Biochemist: The target is subunit alpha of archaeal acetate--CoA ligase [ADP-forming] II.

Target sequence: MNVAVIGASADRKKYGNKAVRAWIAAGHSVYPVNPKENEIEGIRCYKSISEIPVNVDVATLYLPPSAAVLALDQIAEKKVGLVYVNPGVESPELSAKGKTLKLRLINACSILAAGQDPEKL

Starting nanobody, numbered sequentially: QVQLQESGGGLVQAGGSLRLSCAASGSISGSVEMGWYRQAPGKQRELVAAISSSGFTYYANSVKGRFTISRDNAANTVYLQMNSLKPEDTAVYYCNVLNIISPVGFRSYWGQGTQVTVSS

Predicted complex (target, then binder):
């Protein structure tokens, strides 16, 4: 699958970095998104999900709640099939907007859902 | 079609311990993640701890080192051992089971919740 990691990080201690490495290890094509980075884990980093040149099957959010709410507009325009809302990203506003945009949001640890161990990443 | 039965909540003094249990009574074949969420009054529901089918775990920073999640695969039961409880741990705790049924398809099952109250 094509997986966008939105709020990806160059800091290997942060979950936004661990998620990039986890979804690669699970055998997916990973597209990190962070407007402040050109490259993460040796992979081109995009400024927005809109700049990813392929269909995106899964998006996984590692953003503060207010930034995640803003990101949903571009996620909906990209017609993403499934959106993981990781711990610390959740908000009532995010859930309500996701319903309005008819996005499939799932609250979960996406690293565990990818079959990877957060403690070894 | 999966029913979740939570138990083990109650009132405890700060510094005390509780153990939560969640037993699944239906088929959970394909389950990839089981866990505990909590919701305090006026706050957003948050993931506290999760465990994968392979035994890999996640803990919220606020509970790491104090809480331990485990699962009994034969009984389809997940446990949350809560030690060194603080008043800020007061919440309704919900059991969750996540089944991935296709690359972009899932089913998520929730218990009805159990109250944990930690007095100072």
């Amino acid at each position: 699958m094509n997986v966008a990691v939105i709020g990806a990080s160059a800091d290997r201690k942060k979950y936004g970095n661990k998620a990039v490495r986890a979804w690669i290890a699970a055998g997916h094509s990973v597209y990190p998104v962070n407007p402040k980075e050109n490259e993460i884990e040796g992979i081109r980093c995009y400024k927005s999900i809109s700049e990813i040149p392929v269909n995106v099957d899964v998006a996984t959010l590692y953003l503060p709640p207010s930034a995640a709410v803003l990101a949903l507009d571009q996620i909906a325009e990209k017609k993403v099939g499934l959106v993981y809302v990781n711990p610390g990203v959740e908000s009532p506003e995010l859930s309500a907007k996701g319903k309005t945009l008819k996005l499939r949001l799932i609250n979960a640890c996406s690293i565990l859902a990818a079959g990877q161990d957060p403690e070894k990443l | 079609q999966v029913q979740l039965q939570e138990s083990g909540g109650g009132l405890v003094q700060a510094g005390g311990s509780l153990r939560l249990s969640c037993a699944a009574s239906g088929s959970i074949s394909g389950s990839v993640e089981m866990g505990w969420y909590r919701q305090a009054p006026g706050k957003q529901r948050e993931l506290v701890a999760a465990i994968s089918s392979s035994g890999f775990t996640y803990y919220a920073n606020s509970v790491k080192g104090r809480f331990t999640i485990s699962r009994d695969n034969a009984a389809n039961t997940v446990y949350l051992q809560m030690n060194s409880l603080k008043p800020e741990d007061t919440a309704v705790y919900y059991c969750n089971v996540l089944n991935i049924i296709s690359p972009v398809g899932f089913r998520s099952y929730w218990g009805q919740g159990t109250q944990v109250t930690v007095s100072s």

Structural biologist: All the structures and outcomes here are model predictions, untested by experiment.

Biochemist: The first trial is S52N+F56Y, in the binder's CDR2. Ser52 grazes target Leu112, and Phe56 lies against Gly115, Gln116 and Asp117. What happens?

Structural biologist: The pair is predicted to be helpful and becomes the parent sequence. Asn52 packs on Leu112 and hydrogen-bonds to the backbone of Leu112 and Gln116, while Tyr56 keeps the Gln116 and Asp117 contacts. The longer amide probably reaches backbone that serine cannot, though neither mutation is isolated.

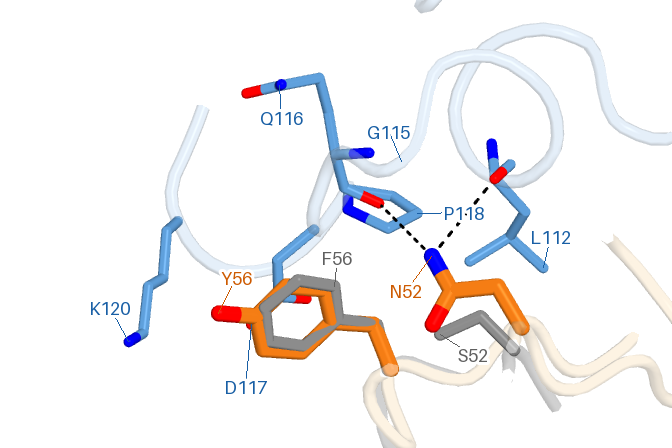
S52N and F56Y near target Leu112, Gln116 and Asp117, with old side chains gray, new ones orange and target residues blue. Here and below, any dashes link polar atoms that lie close in one sampled model; the description keeps to bonds found in a majority of the models.

Biochemist: What about Y58I+L98N? Tyr58 in CDR2 touches target Tyr15, Pro87 and Leu112, and Leu98 in CDR3 rests on Ile106.

Structural biologist: That scores below the parent sequence. Ile58 meets Cys109, Leu112 and Pro118 but misses Tyr15 and Pro87, and binder Glu33 loses contacts with Cys109 and Ala113. Asn98 still touches Ile106, a poor match for a polar group. Either mutation could be responsible.

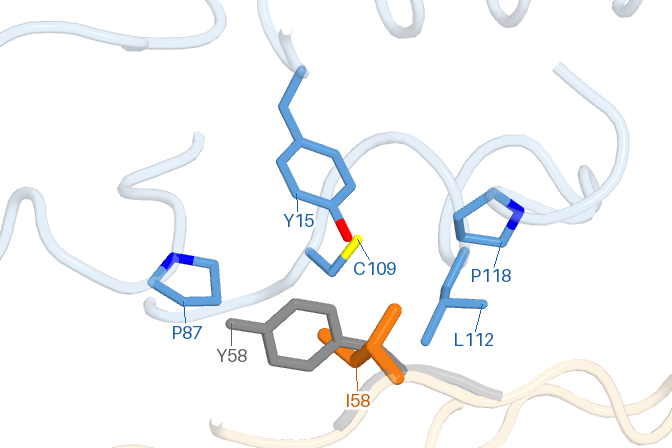
Y58I among target Tyr15, Pro87, Cys109, Leu112 and Pro118.

Biochemist: In I51L+P103S, Ile51 in CDR2 only brushes target Leu112, as Pro103 in CDR3 does Met1.

Structural biologist: The combination is predicted to be very harmful, leaving no reliable binding mode. Such faint contacts don't explain that; altered loop shape might.

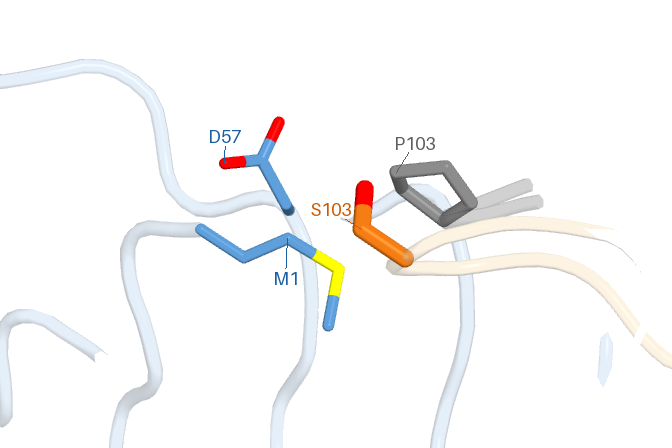
P103S overlaid on the parent's pose, near target Met1 and Asp57.

Biochemist: And A50G+Y58W? Ala50 in CDR2 skims target Leu112, while Tyr58 sits against Tyr15, Pro87 and Leu112.

Structural biologist: It scores far below the parent sequence, with no dependable placement. Tryptophan may be too bulky, or glycine may loosen the start of CDR2.

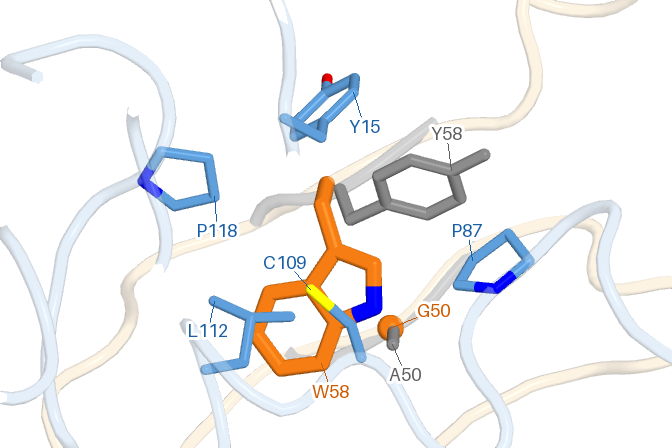
A50G and Y58W overlaid on the parent's pose, near target Tyr15, Pro87 and Leu112.

Biochemist: F106D replaces a CDR3 ring that packs on target Leu82 and Ile106.

Structural biologist: This is predicted to be helpful, and it joins the parent sequence. Asp106 keeps Leu82, hydrogen-bonds to Tyr84 and makes a backbone hydrogen bond with Arg104. Elsewhere, binder Ile100 gains target Ala113, while binder Glu33 loses Ala108. A smaller side chain may let the loop settle against the target's strand.

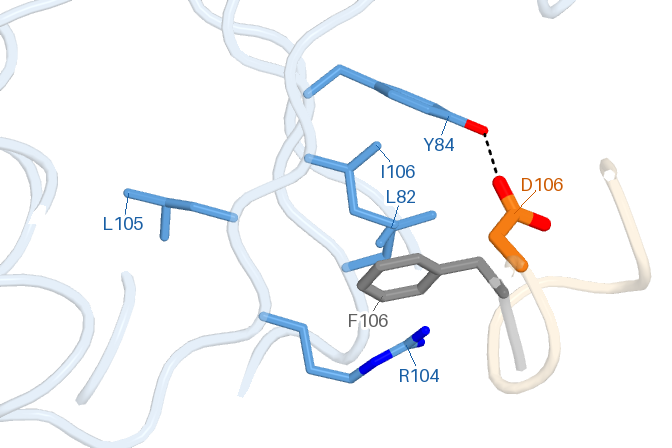
F106D beside target Leu82, Tyr84, Arg104 and Ile106.

Biochemist: How does S108L fare? Ser108, in CDR3, hardly reaches target Ile106.

Structural biologist: It scores far below the parent sequence. Leucine only grazes Ile106 and Asn107, so it adds little packing, but the contacts don't account for so large a drop.

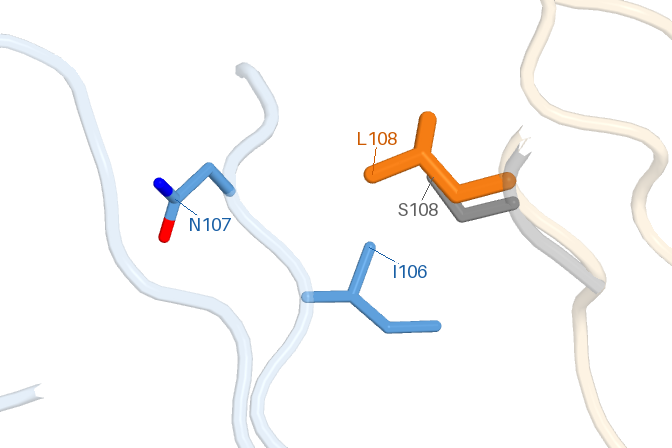
S108L near target Ile106 and Asn107.

Biochemist: Y56T changes the residue lying on target Gln116 and Asp117.

Structural biologist: It is predicted to be very harmful, and the binder's position becomes uncertain. A short, branched side chain probably cannot cover that loop as a flat ring does.

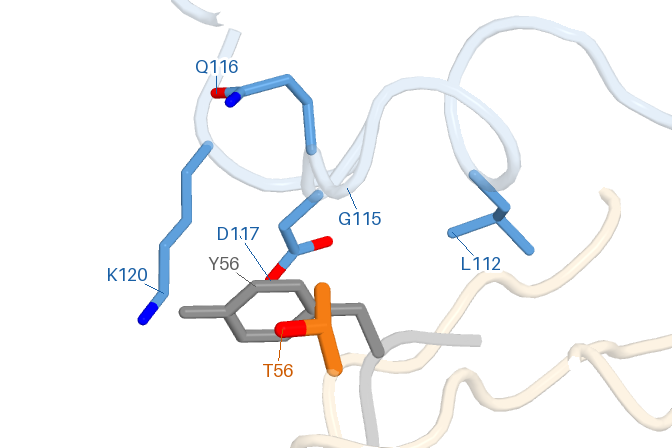
Y56T by target Gly115, Gln116 and Asp117.

Biochemist: What of Y56H+L98I? Tyr56 covers those same two residues, and Leu98 contacts target Ile106.

Structural biologist: Together they are predicted to be harmless, scoring about level, so the parent sequence stays. His56 keeps both contacts and hydrogen-bonds to Asp117. Ile98 touches Ile106 and Ala108, and binder Ser108 now packs on target Ile106. Keeping a ring and a hydrophobe seems sufficient, and the added contacts bring no clear gain.

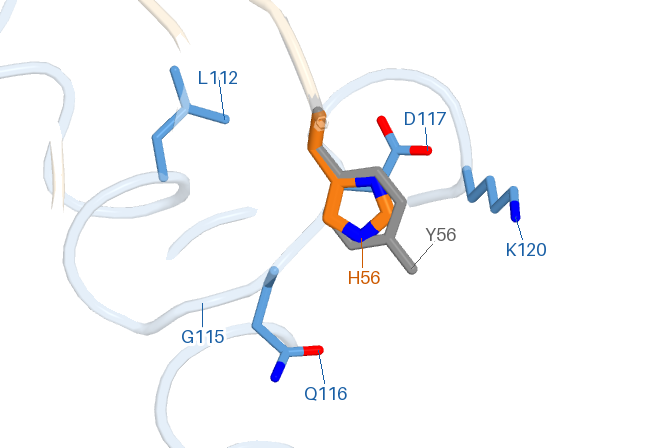
Y56H next to target Gln116 and Asp117.

Biochemist: Then Y58N, where the tyrosine now touches target Tyr15, Pro87 and Cys109?

Structural biologist: That falls far below the parent sequence and yields no trustworthy complex. A small polar amide presumably cannot span this largely hydrophobic patch.

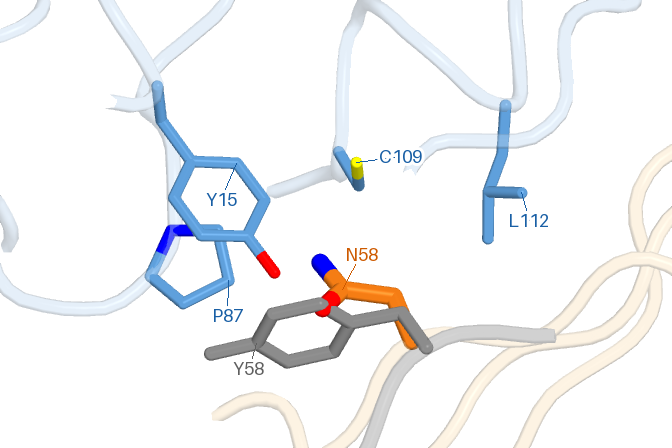
Y58N among target Tyr15, Pro87, Cys109 and Leu112.

Biochemist: P103Y alters the CDR3 proline, which currently packs on target Met1.

Structural biologist: It is predicted to be harmless, with no real gain, and isn't kept. Tyr103 reaches Trp23, His28 and Ala114 and forms a backbone hydrogen bond with Tyr84, but binder Asn52 loses its bond to Gln116. These changes may cancel out. Proline itself appears dispensable here.

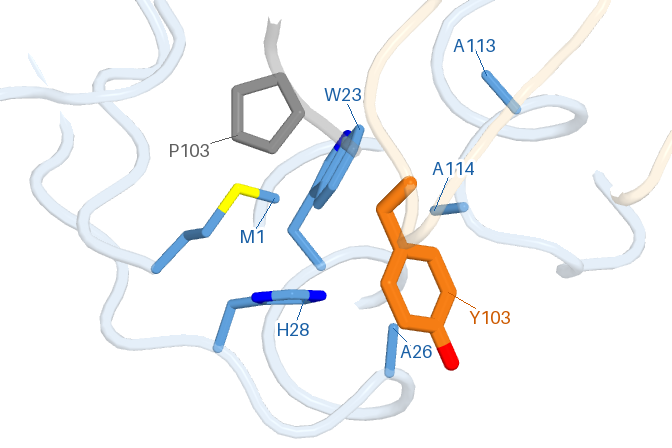
P103Y near target Trp23, His28 and Ala114, with the parent overlaid on the variant's pose.

Biochemist: Consider N52G+S108N. Asn52 bonds to the backbone of target Leu112 and Gln116, and Ser108 just brushes Ile106.

Structural biologist: The pair scores far below the parent sequence, without a credible docking position. Glycine has no side chain to make those bonds, a plausible cause, though S108N may contribute.

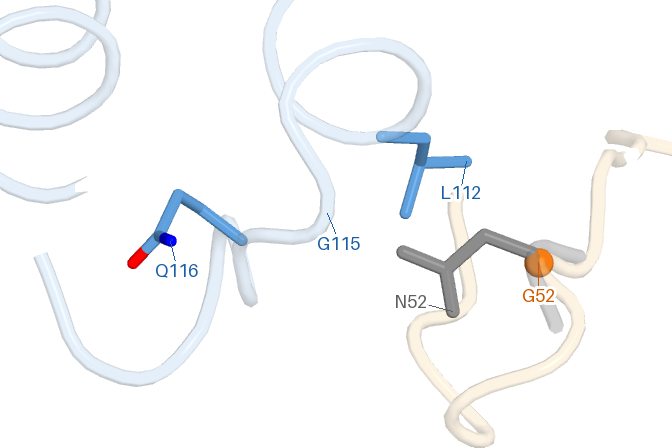
N52G overlaid on the parent's pose, near target Leu112, Gly115 and Gln116.

Biochemist: And N52L alone, replacing the amide that meets Leu112 and Gln116?

Structural biologist: It is predicted to be very harmful, again with no reliable placement. Leucine is about asparagine's size but cannot hydrogen-bond through its side chain, which suggests that polarity matters here.

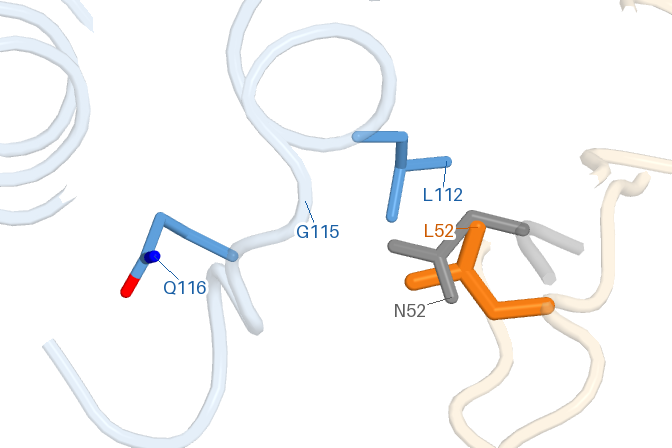
N52L beside target Leu112, Gly115 and Gln116.

Biochemist: In Y56H+D106W, Tyr56 lies on target Gln116 and Asp117, while Asp106 touches Leu82 and bonds with Tyr84 and Arg104.

Structural biologist: This lands far below the parent sequence, and no convincing complex forms. Histidine was tolerated alongside L98I, so suspicion falls on tryptophan, which may crowd the target's strands.

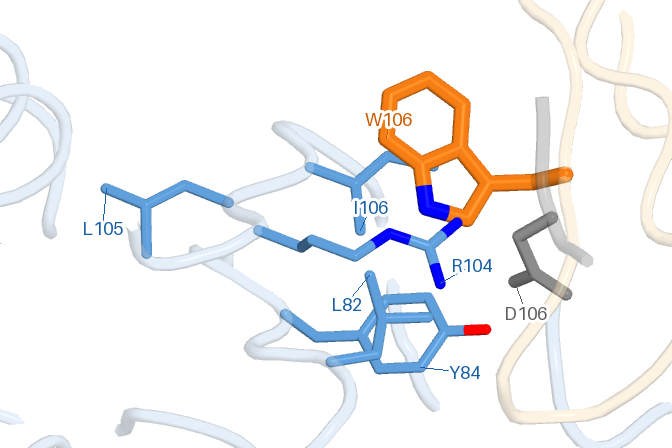
D106W near target Leu82, Tyr84, Arg104 and Ile106.

Biochemist: What does Y58T do, given the ring's contacts with target Tyr15, Pro87 and Cys109?

Structural biologist: It is predicted to be very harmful. Thr58 touches Cys109 and Leu112 but reaches neither Tyr15 nor Pro87. CDR3 also loses contacts: Pro103 with target Met1, Val104 with Arg104, and Asp106 with Leu82. The tyrosine may therefore help orient the whole binder.

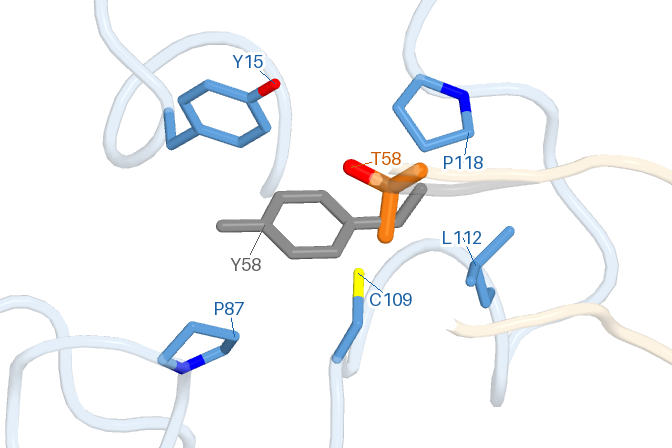
Y58T among target Tyr15, Pro87, Cys109 and Leu112.

Biochemist: Take E33L+D106P. Glu33 in CDR1 packs on target Leu112 and bonds to the backbone of Cys109 and Ala113. Asp106 contacts Leu82, Tyr84 and Arg104.

Structural biologist: The pair scores above the parent sequence and replaces it. Leu33 trades its hydrogen bonds for packing on Leu112 and Ala113. Pro106 loses the Tyr84 bond but retains Leu82 and the backbone bond to Arg104. Leucine may spare the cost of burying a charge, and proline may stiffen the loop, but their shares can't be separated.

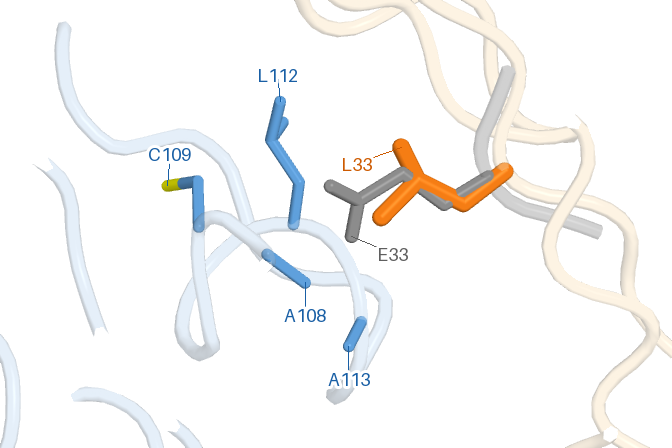
E33L by target Cys109, Leu112 and Ala113.

Biochemist: N52S+P106F restores two starting residues. Asn52 bonds to target Leu112 and Gln116, and Pro106 meets Leu82 and Arg104.

Structural biologist: That is predicted to be very harmful. Ser52 makes no lasting contact. Phe106 packs on Leu82, Arg104 and Ile106 but lacks the backbone bond, and binder Tyr37 stops packing on target Asn107. Losing backbone hydrogen bonds at both sites probably outweighs the ring's packing.

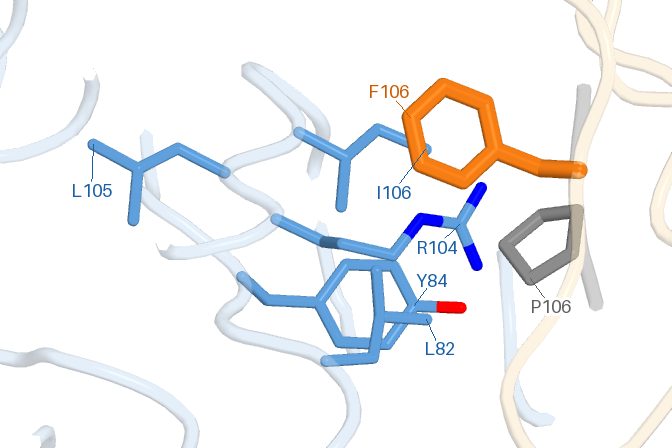
P106F beside target Leu82, Arg104 and Ile106.

Biochemist: And Y56W+V104A? Tyr56 covers target Gln116 and Asp117. Val104 in CDR3 packs on Met1 and Asp57 and makes a backbone bond with Arg104.

Structural biologist: It scores far below the parent sequence, with no settled binding mode. Tryptophan could be oversized, or alanine could give up needed packing.

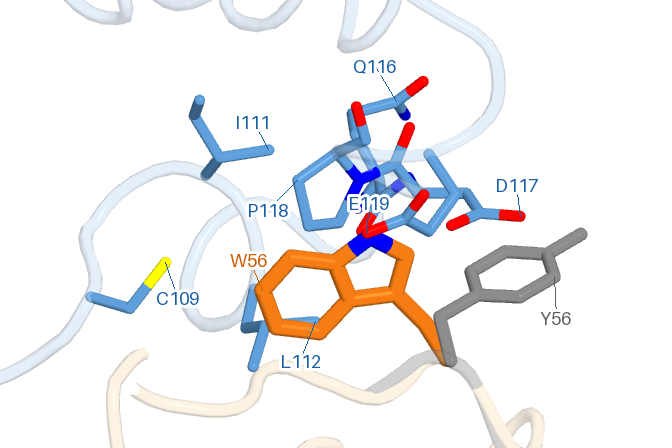
Y56W overlaid on the parent's pose, near target Leu112, Gln116 and Asp117.

Biochemist: Which design comes out best overall?

Structural biologist: The one carrying E33L+S52N+F56Y+F106P. It scores far above the start, and its interface is predicted with confidence.

Its sequence is: QVQLQESGGGLVQAGGSLRLSCAASGSISGSVLMGWYRQAPGKQRELVAAINSSGYTYYANSVKGRFTISRDNAANTVYLQMNSLKPEDTAVYYCNVLNIISPVGPRSYWGQGTQVTVSS

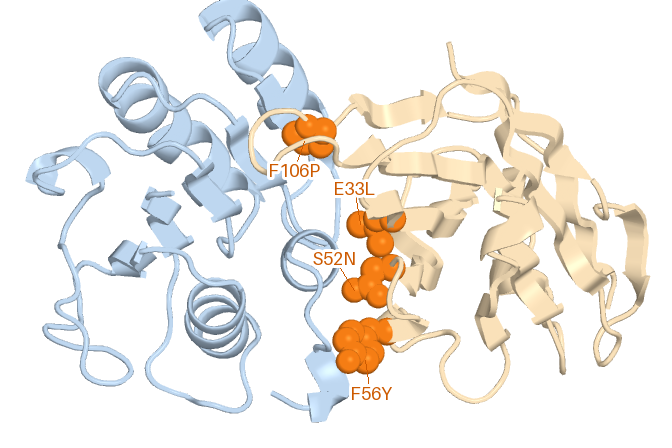
The final complex, with the target pale blue, the binder pale orange and side chains that differ from the start as orange spheres.

Biochemist: So what does this target want from a binder?

Structural biologist: Around the target's Leu112 helix and the following loop, the predictions favor leucine at binder position 33, asparagine at 52 for backbone hydrogen bonds, and a single aromatic ring at 56. They favor tyrosine at 58, reaching across to target Pro87.

Along the target's strands, they favor an aliphatic residue at binder 98 against Ile106, and a compact proline or aspartate at 106. The backbone at binder 104 and 106 bonds with target Arg104, with Val104 also covering Met1 and Asp57. Framework Tyr37, Gln44 and Leu47 contact target Asn107, Glu90 and Pro87 respectively, but were never varied.

The predictions argue against leucine at 52 or 108, threonine at 56, small side chains at 58 and large rings at 106. Every tryptophan variant also fares badly, though always with a second mutation. Extra contacts alone, as with Tyr103, need not improve predicted binding.